Nanobody substitutions at the surface of a HIT domain-containing protein

The nanobody covers a surface made mostly of loops, with a short helix at one side, on a HIT domain-containing protein from Bacteria candidate phyla. Aliphatic and aromatic side chains lie among charged ones here, and exposed backbone offers partners for hydrogen bonds.

Target sequence: MTKNDCLFCKIINNEIPNYRVYEDEEFIAFLDAFPAVEGYTLVVPKKHYRWVWDVENIGRYFEVCQKIAKHYQKVTGDDRVYSMIIGEEVPHAHIRIIPGNDESFNEKFYKFLEATQTKDMLAEDKAKEMLKKFKL

Starting nanobody (VHH) sequence: QVKLQESGGGLVQPGESLTLSCAVSVRDFSKYYLGWYRQAPGKQREMVASIMNDDFKAYLDSVKGRFTVSRDNTKNTVKLQMNSLKPEDTAIYYCNALYIGFSEAYEYWGQGTQVTVSS

Folding the sequences together gives this model.
Amino acid sequence: MTKNDCLFCKIINNEIPNYRVYEDEEFIAFLDAFPAVEGYTLVVPKKHYRWVWDVENIGRYFEVCQKIAKHYQKVTGDDRVYSMIIGEEVPHAHIRIIPGNDESFNEKFYKFLEATQTKDMLAEDKAKEMLKKFKL
Amino acid sequence: QVKLQESGGGLVQPGESLTLSCAVSVRDFSKYYLGWYRQAPGKQREMVASIMNDDFKAYLDSVKGRFTVSRDNTKNTVKLQMNSLKPEDTAIYYCNALYIGFSEAYEYWGQGTQVTVSS
């Protein structure tokens, strides 16, 4: 067992059936078993990292994601390919690659994004306080 | 409350067969990966077989061709047909049910059933 009870480590080791769309020495990509849209894909490092931001070869990781996304643009004939990095539910770094050609999914997703926005423009005094805390 | 109940273990001679069965009390059973794991004394637990559907299965190399995993989504059961049993197959066999959703994952284990293959 790949052992910290990590579900994606089980997939990497073929303990759980999976449909691999890409694999190299450092990364694997597989289809979601219950995809919200056709082609819904997870891209994960073979080495166990907790977060995407912890991945040592993160440039190569994003190059792999780019290759997959460009291939999906060609396959679908649609330039839209969405991506999300959340990572709460399985504690193994993963990037979602989501073909953007399903309008039913897109409408629900856009409504969610709209619902999370504040209605008021960011005030100057609040912005100055944020910059003190967050500016690099 | 989720419960996994294994049955069908026992003592057999080499070359004989056993069928393990597991009743799984979950909602939306068809959305779960199901599997069988085993643990022999002094060894780490290992995957024996796993199944999502009839065309989507995985097996431990040493049991390929001898063991068959199947599921019945109307009865919420997963079965392991074990043919040509060998002494090295002696272990406690555990049923496993695994759900990986968009925002949540659940894993459940049974209590295990003993399979003993004597010489």

All structures and effects on binding are computed predictions, not measurements. Residues are numbered sequentially along each chain, not by an antibody scheme. Each variant is made from the baseline, the best design so far, and compared with it.

The first variant carries S30R in CDR1, where the serine has no steady contact with the target. In the prediction, it looks like neither a better nor a worse binder than the baseline. The arginine only grazes target F34, while binder L98 loses contact with target I16 and binder F102 with target Y40. Position 30 seems peripheral, and the substitution is not kept.

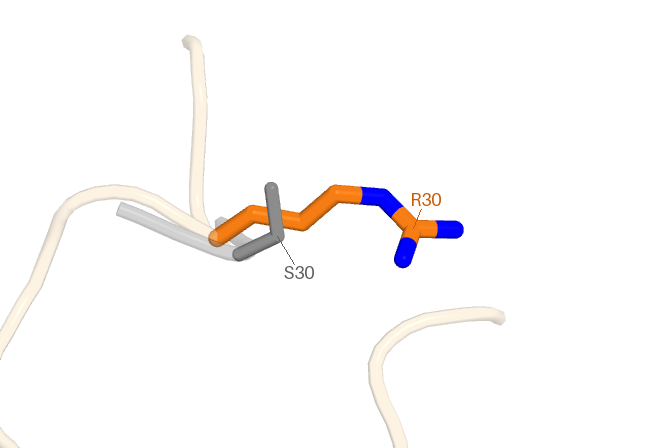
Close-up of S30R, with the old side chain gray and the new one orange; target residues, blue in close-ups, are too distant to appear here. Each close-up shows one of several predicted models, with close polar atoms joined by dashes; a bond that most other predictions lack is treated as absent in the text.

The next variant combines Y33F and S50E. In CDR1, Y33 rests against target I16, P17 and A33, and in CDR2, S50 hydrogen-bonds to the backbone of target E15. This variant is expected to show weaker binding than the baseline and is dropped. It cannot be placed reliably on the target, so its contacts are unknown. Losing the tyrosine hydroxyl or bringing a carboxylate near target E15 could each be responsible.

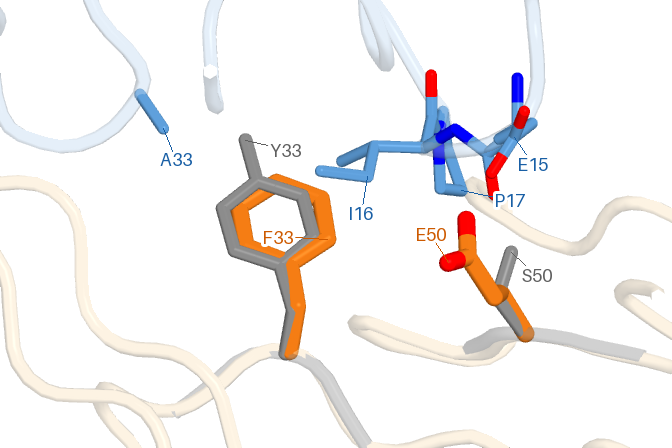
Y33F and S50E, laid onto the baseline's pose, with target E15, I16, P17 and A33.

Another pair, S50L and A58L, replaces that same serine and a CDR2 alanine that touches target P17. The variant's predicted binding underperforms the baseline, which stays in place. No dependable bound structure emerges, and this pair alone cannot show which leucine is at fault.

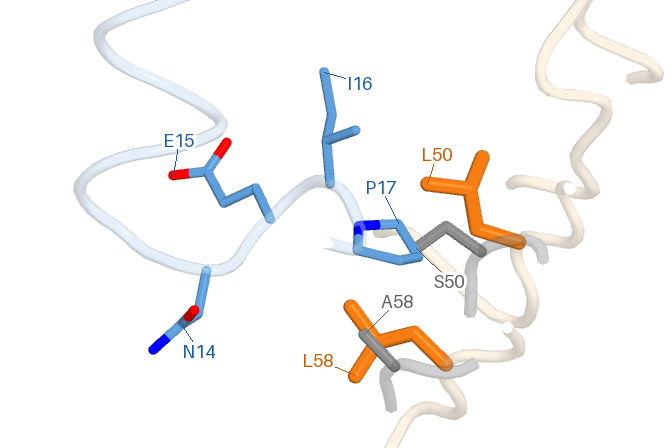
S50L and A58L beside target N14, E15, I16 and P17.

S50L is then tried alone, removing the hydroxyl at the position that bonds to the backbone of target E15. If you make S50L in this binder, predicted binding goes down, so serine stays. The binding geometry is uncertain, but leucine probably adds bulk where a small polar group fits. This substitution could account for the previous result, leaving the effect of A58L open.

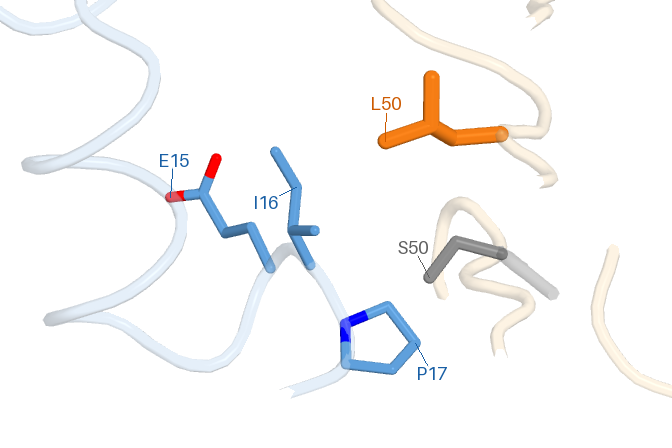
S50L with target E15, I16 and P17.

K31W and I100K come together. Binder K31 in CDR1 lies against target F34, and I100 in CDR3 against target L7. The modelling suggests that the pair, when placed in the baseline, is unfavorable to binding, and it is discarded. The new contacts are unresolved. A charge beside the target's leucine may be costly, as may the bulky tryptophan, and the two effects cannot be separated.

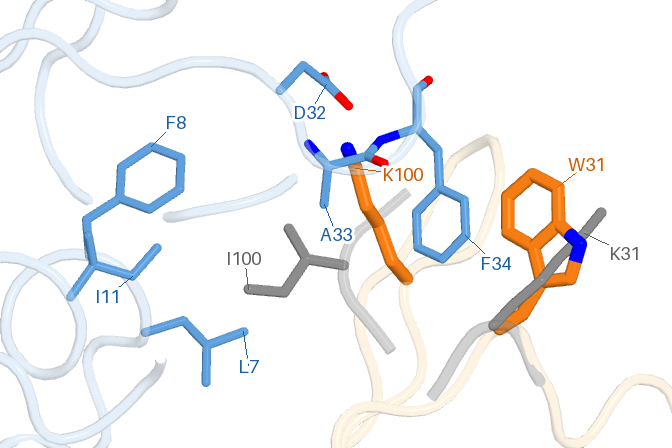
K31W and I100K, laid onto the baseline's pose, with target L7, F8, I11, D32, A33 and F34.

I100D puts a short acidic side chain in place of the isoleucine that meets target L7. With I100D, the binder's modelled hold on the target loosens, so isoleucine is retained. There is no trustworthy structure to inspect, but this face of the target helix is hydrophobic and would probably compensate poorly for stripping water from a charge. The same reasoning could apply to I100K.

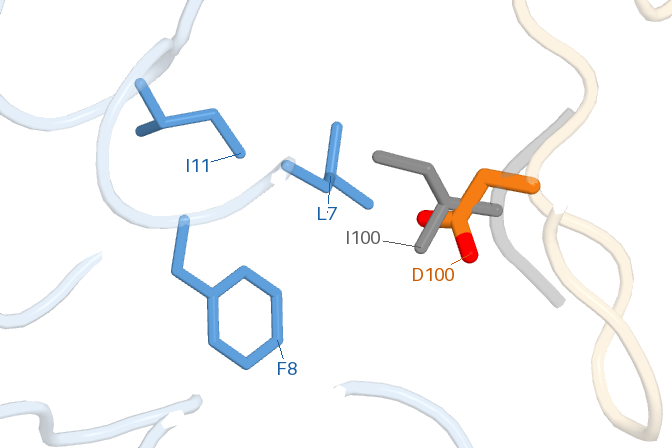
I100D near target L7, F8 and I11.

S50G removes the side chain from the serine that bonds to the backbone of target E15. The variant looks like a worse binder than the baseline in the prediction and is set aside. Its placement is unclear. Since glycine cannot crowd the site, bulk alone does not explain the results at position 50, and the serine's hydrogen bond probably matters.

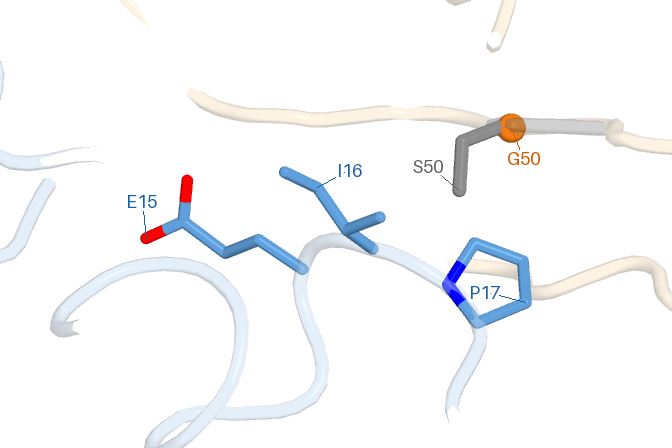
S50G, laid onto the baseline's pose, with target E15, I16 and P17.

Y33H changes the ring that covers target I16, P17 and A33. This variant is predicted to show weaker binding than the baseline, and tyrosine remains. The model settles on no clear complex, though a smaller, more polar ring would plausibly cover this nonpolar patch less well.

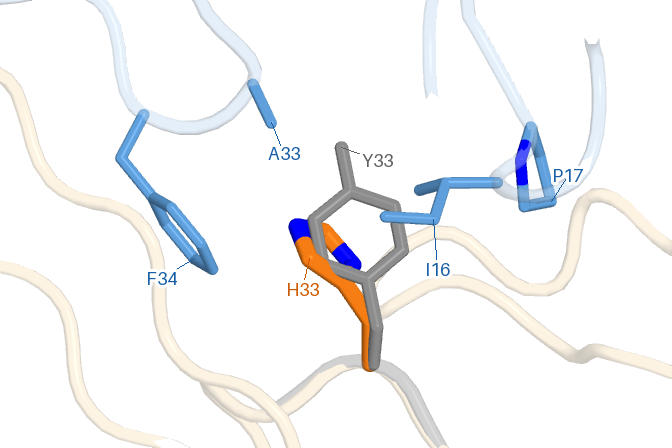
Y33H, laid onto the baseline's pose, with target I16, P17, A33 and F34.

F102H alters a CDR3 phenylalanine that sits against target Y40, M84 and R96 and hydrogen-bonds to R96 through its own backbone. The variant's computed binding far outperforms the baseline. Histidine keeps the Y40 contact and the backbone bond, lies against target D32, and forms hydrogen bonds to D32 and the backbone of target F34. Its ring nitrogens probably satisfy polar groups that a phenyl ring cannot.

Elsewhere, binder Y37 gains a hydrogen bond to target E15, binder Y99 meets target F34, and binder E107 meets target L7. Binder Y33 and A58 ease away from target P17, and binder M52 leaves target F34. The F102H variant becomes the baseline.

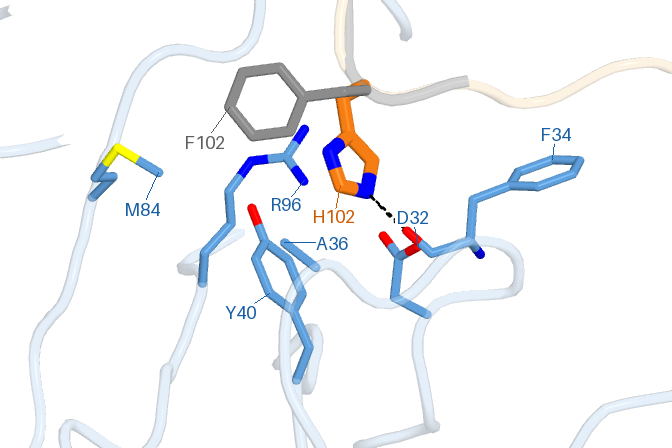
F102H among target D32, F34, A36, Y40, M84 and R96.

On this baseline, S50T adds a methyl group to the serine facing the backbone of target E15. If you make S50T, predicted binding drops sharply, and the substitution is not kept. No contacts can be assigned with confidence. Threonine still has a hydroxyl, so its branch may crowd the site or turn that hydroxyl away. Taken together, the variants suggest that position 50 needs both small size and a well-aimed hydrogen bond.

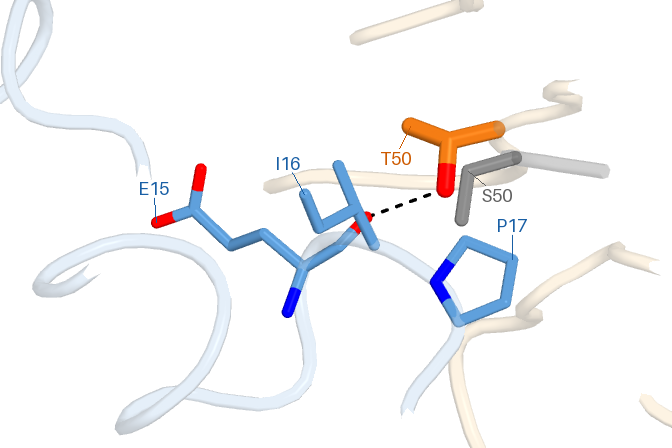
S50T beside target E15, I16 and P17.

M52A shortens a CDR2 methionine that now lies across target P17 and Y19. In the model, it seems strongly unfavorable to binding, so methionine stays. The bound arrangement is uncertain, but alanine is probably too short to reach the two rings, leaving their nonpolar surfaces uncovered.

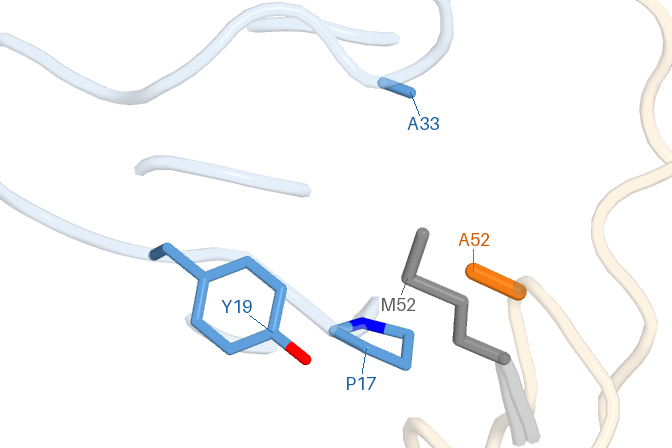
M52A with target P17, Y19 and A33.

S103R replaces a CDR3 serine that only brushes target E89. With S103R, the binder's predicted hold on the target loosens greatly, and the variant is dropped. It yields no reliable complex, and the serine's slight contact does not explain so large a loss. A nearby glutamate is no guarantee that an arginine will help.

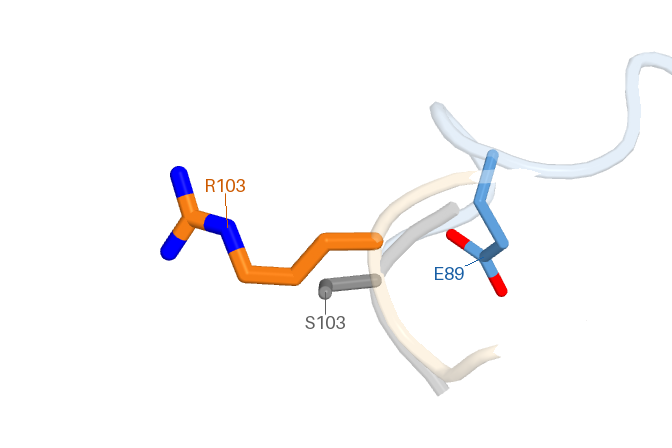
S103R next to target E89.

A58L and S103T are made together. In the baseline, A58 makes only glancing contact with target N14 and P17, as S103 does with target E89. The variant looks like a far better binder in the prediction and becomes the baseline, with both substitutions. L58 settles against target N14, I16 and P17, while T103 still just skims target E89. The added packing makes leucine the likelier contributor, although neither substitution is tested alone. The result also suggests that S50L was the problem in the earlier double-leucine variant.

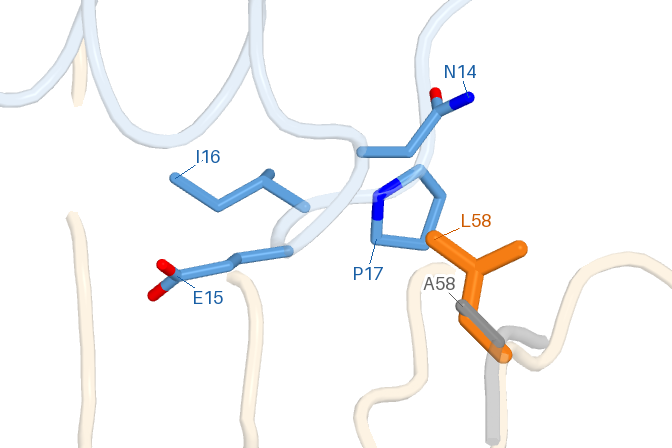
A58L with target N14, E15, I16 and P17.

K31R exchanges the lysine lying against target F34 for another long, positive side chain. The variant is expected to show binding on par with the baseline and is not carried forward. Arginine rests on the same target ring, which suggests that either side chain can supply this contact.

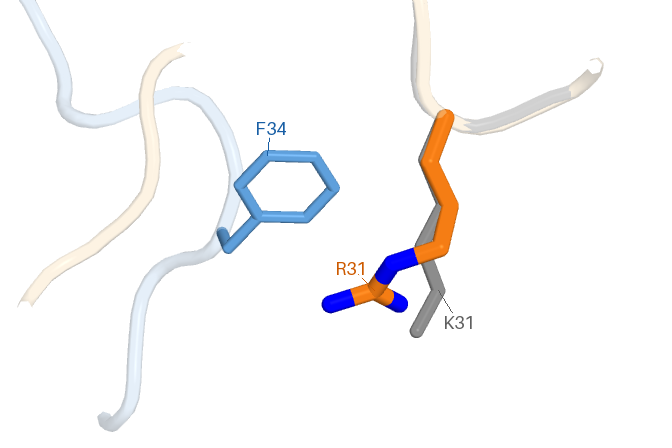
K31R beside target F34.

L98A trims a CDR3 leucine that contacts target L7 and I16. The variant's predicted binding outperforms the baseline, and the substitution is kept. Alanine scarcely reaches target L7, but binder I100 gains a contact with target F8. Removing bulk may let CDR3 sit more closely against the helix, outweighing the leucine's lost packing.

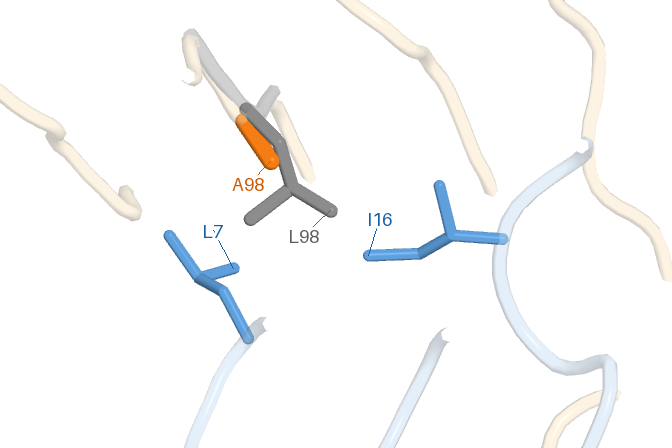
L98A with target L7 and I16.

The best design overall carries A58L, L98A, F102H and S103T. It is predicted to bind far better than the starting nanobody, and its interface is modelled with confidence.

Final sequence: QVKLQESGGGLVQPGESLTLSCAVSVRDFSKYYLGWYRQAPGKQREMVASIMNDDFKLYLDSVKGRFTVSRDNTKNTVKLQMNSLKPEDTAIYYCNAAYIGHTEAYEYWGQGTQVTVSS

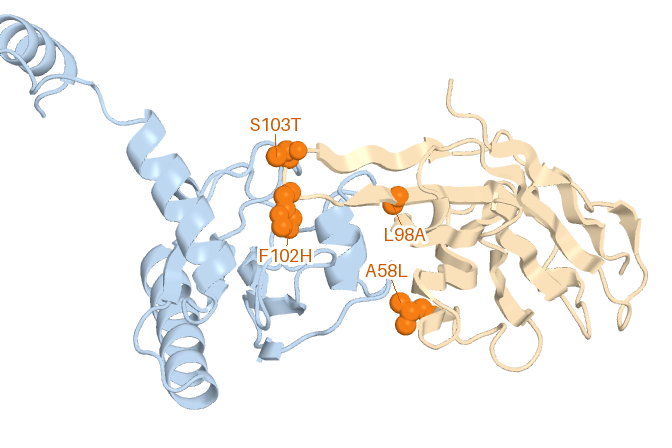
The whole final complex, with the target pale blue, the binder pale orange and the side chains that differ from the start as orange spheres.

For this target, the predictions favor broad nonpolar coverage of the loop from N14 to Y19, supplied by binder Y33, M52, F56 and L58. Target E15 is held by a hydrogen bond from binder Y37, packing from M47 and a bond to its backbone from S50, where serine is preferred over every alternative tried. At binder position 102, they favor histidine, a ring that can lie against target Y40 while bonding to target D32 and the F34 backbone.

Along the target helix, the favored arrangement is a hydrophobic binder I100 against target L7 and F8, a small residue at binder position 98, and a salt bridge from binder E107 to target K10. Target F34 is covered by binder Y99 and position 31, where lysine and arginine fare alike. The predictions argue against a charge at binder position 100, histidine at 33, a shortened side chain at 52 and arginine at 103, where the smaller serine and threonine are both accommodated.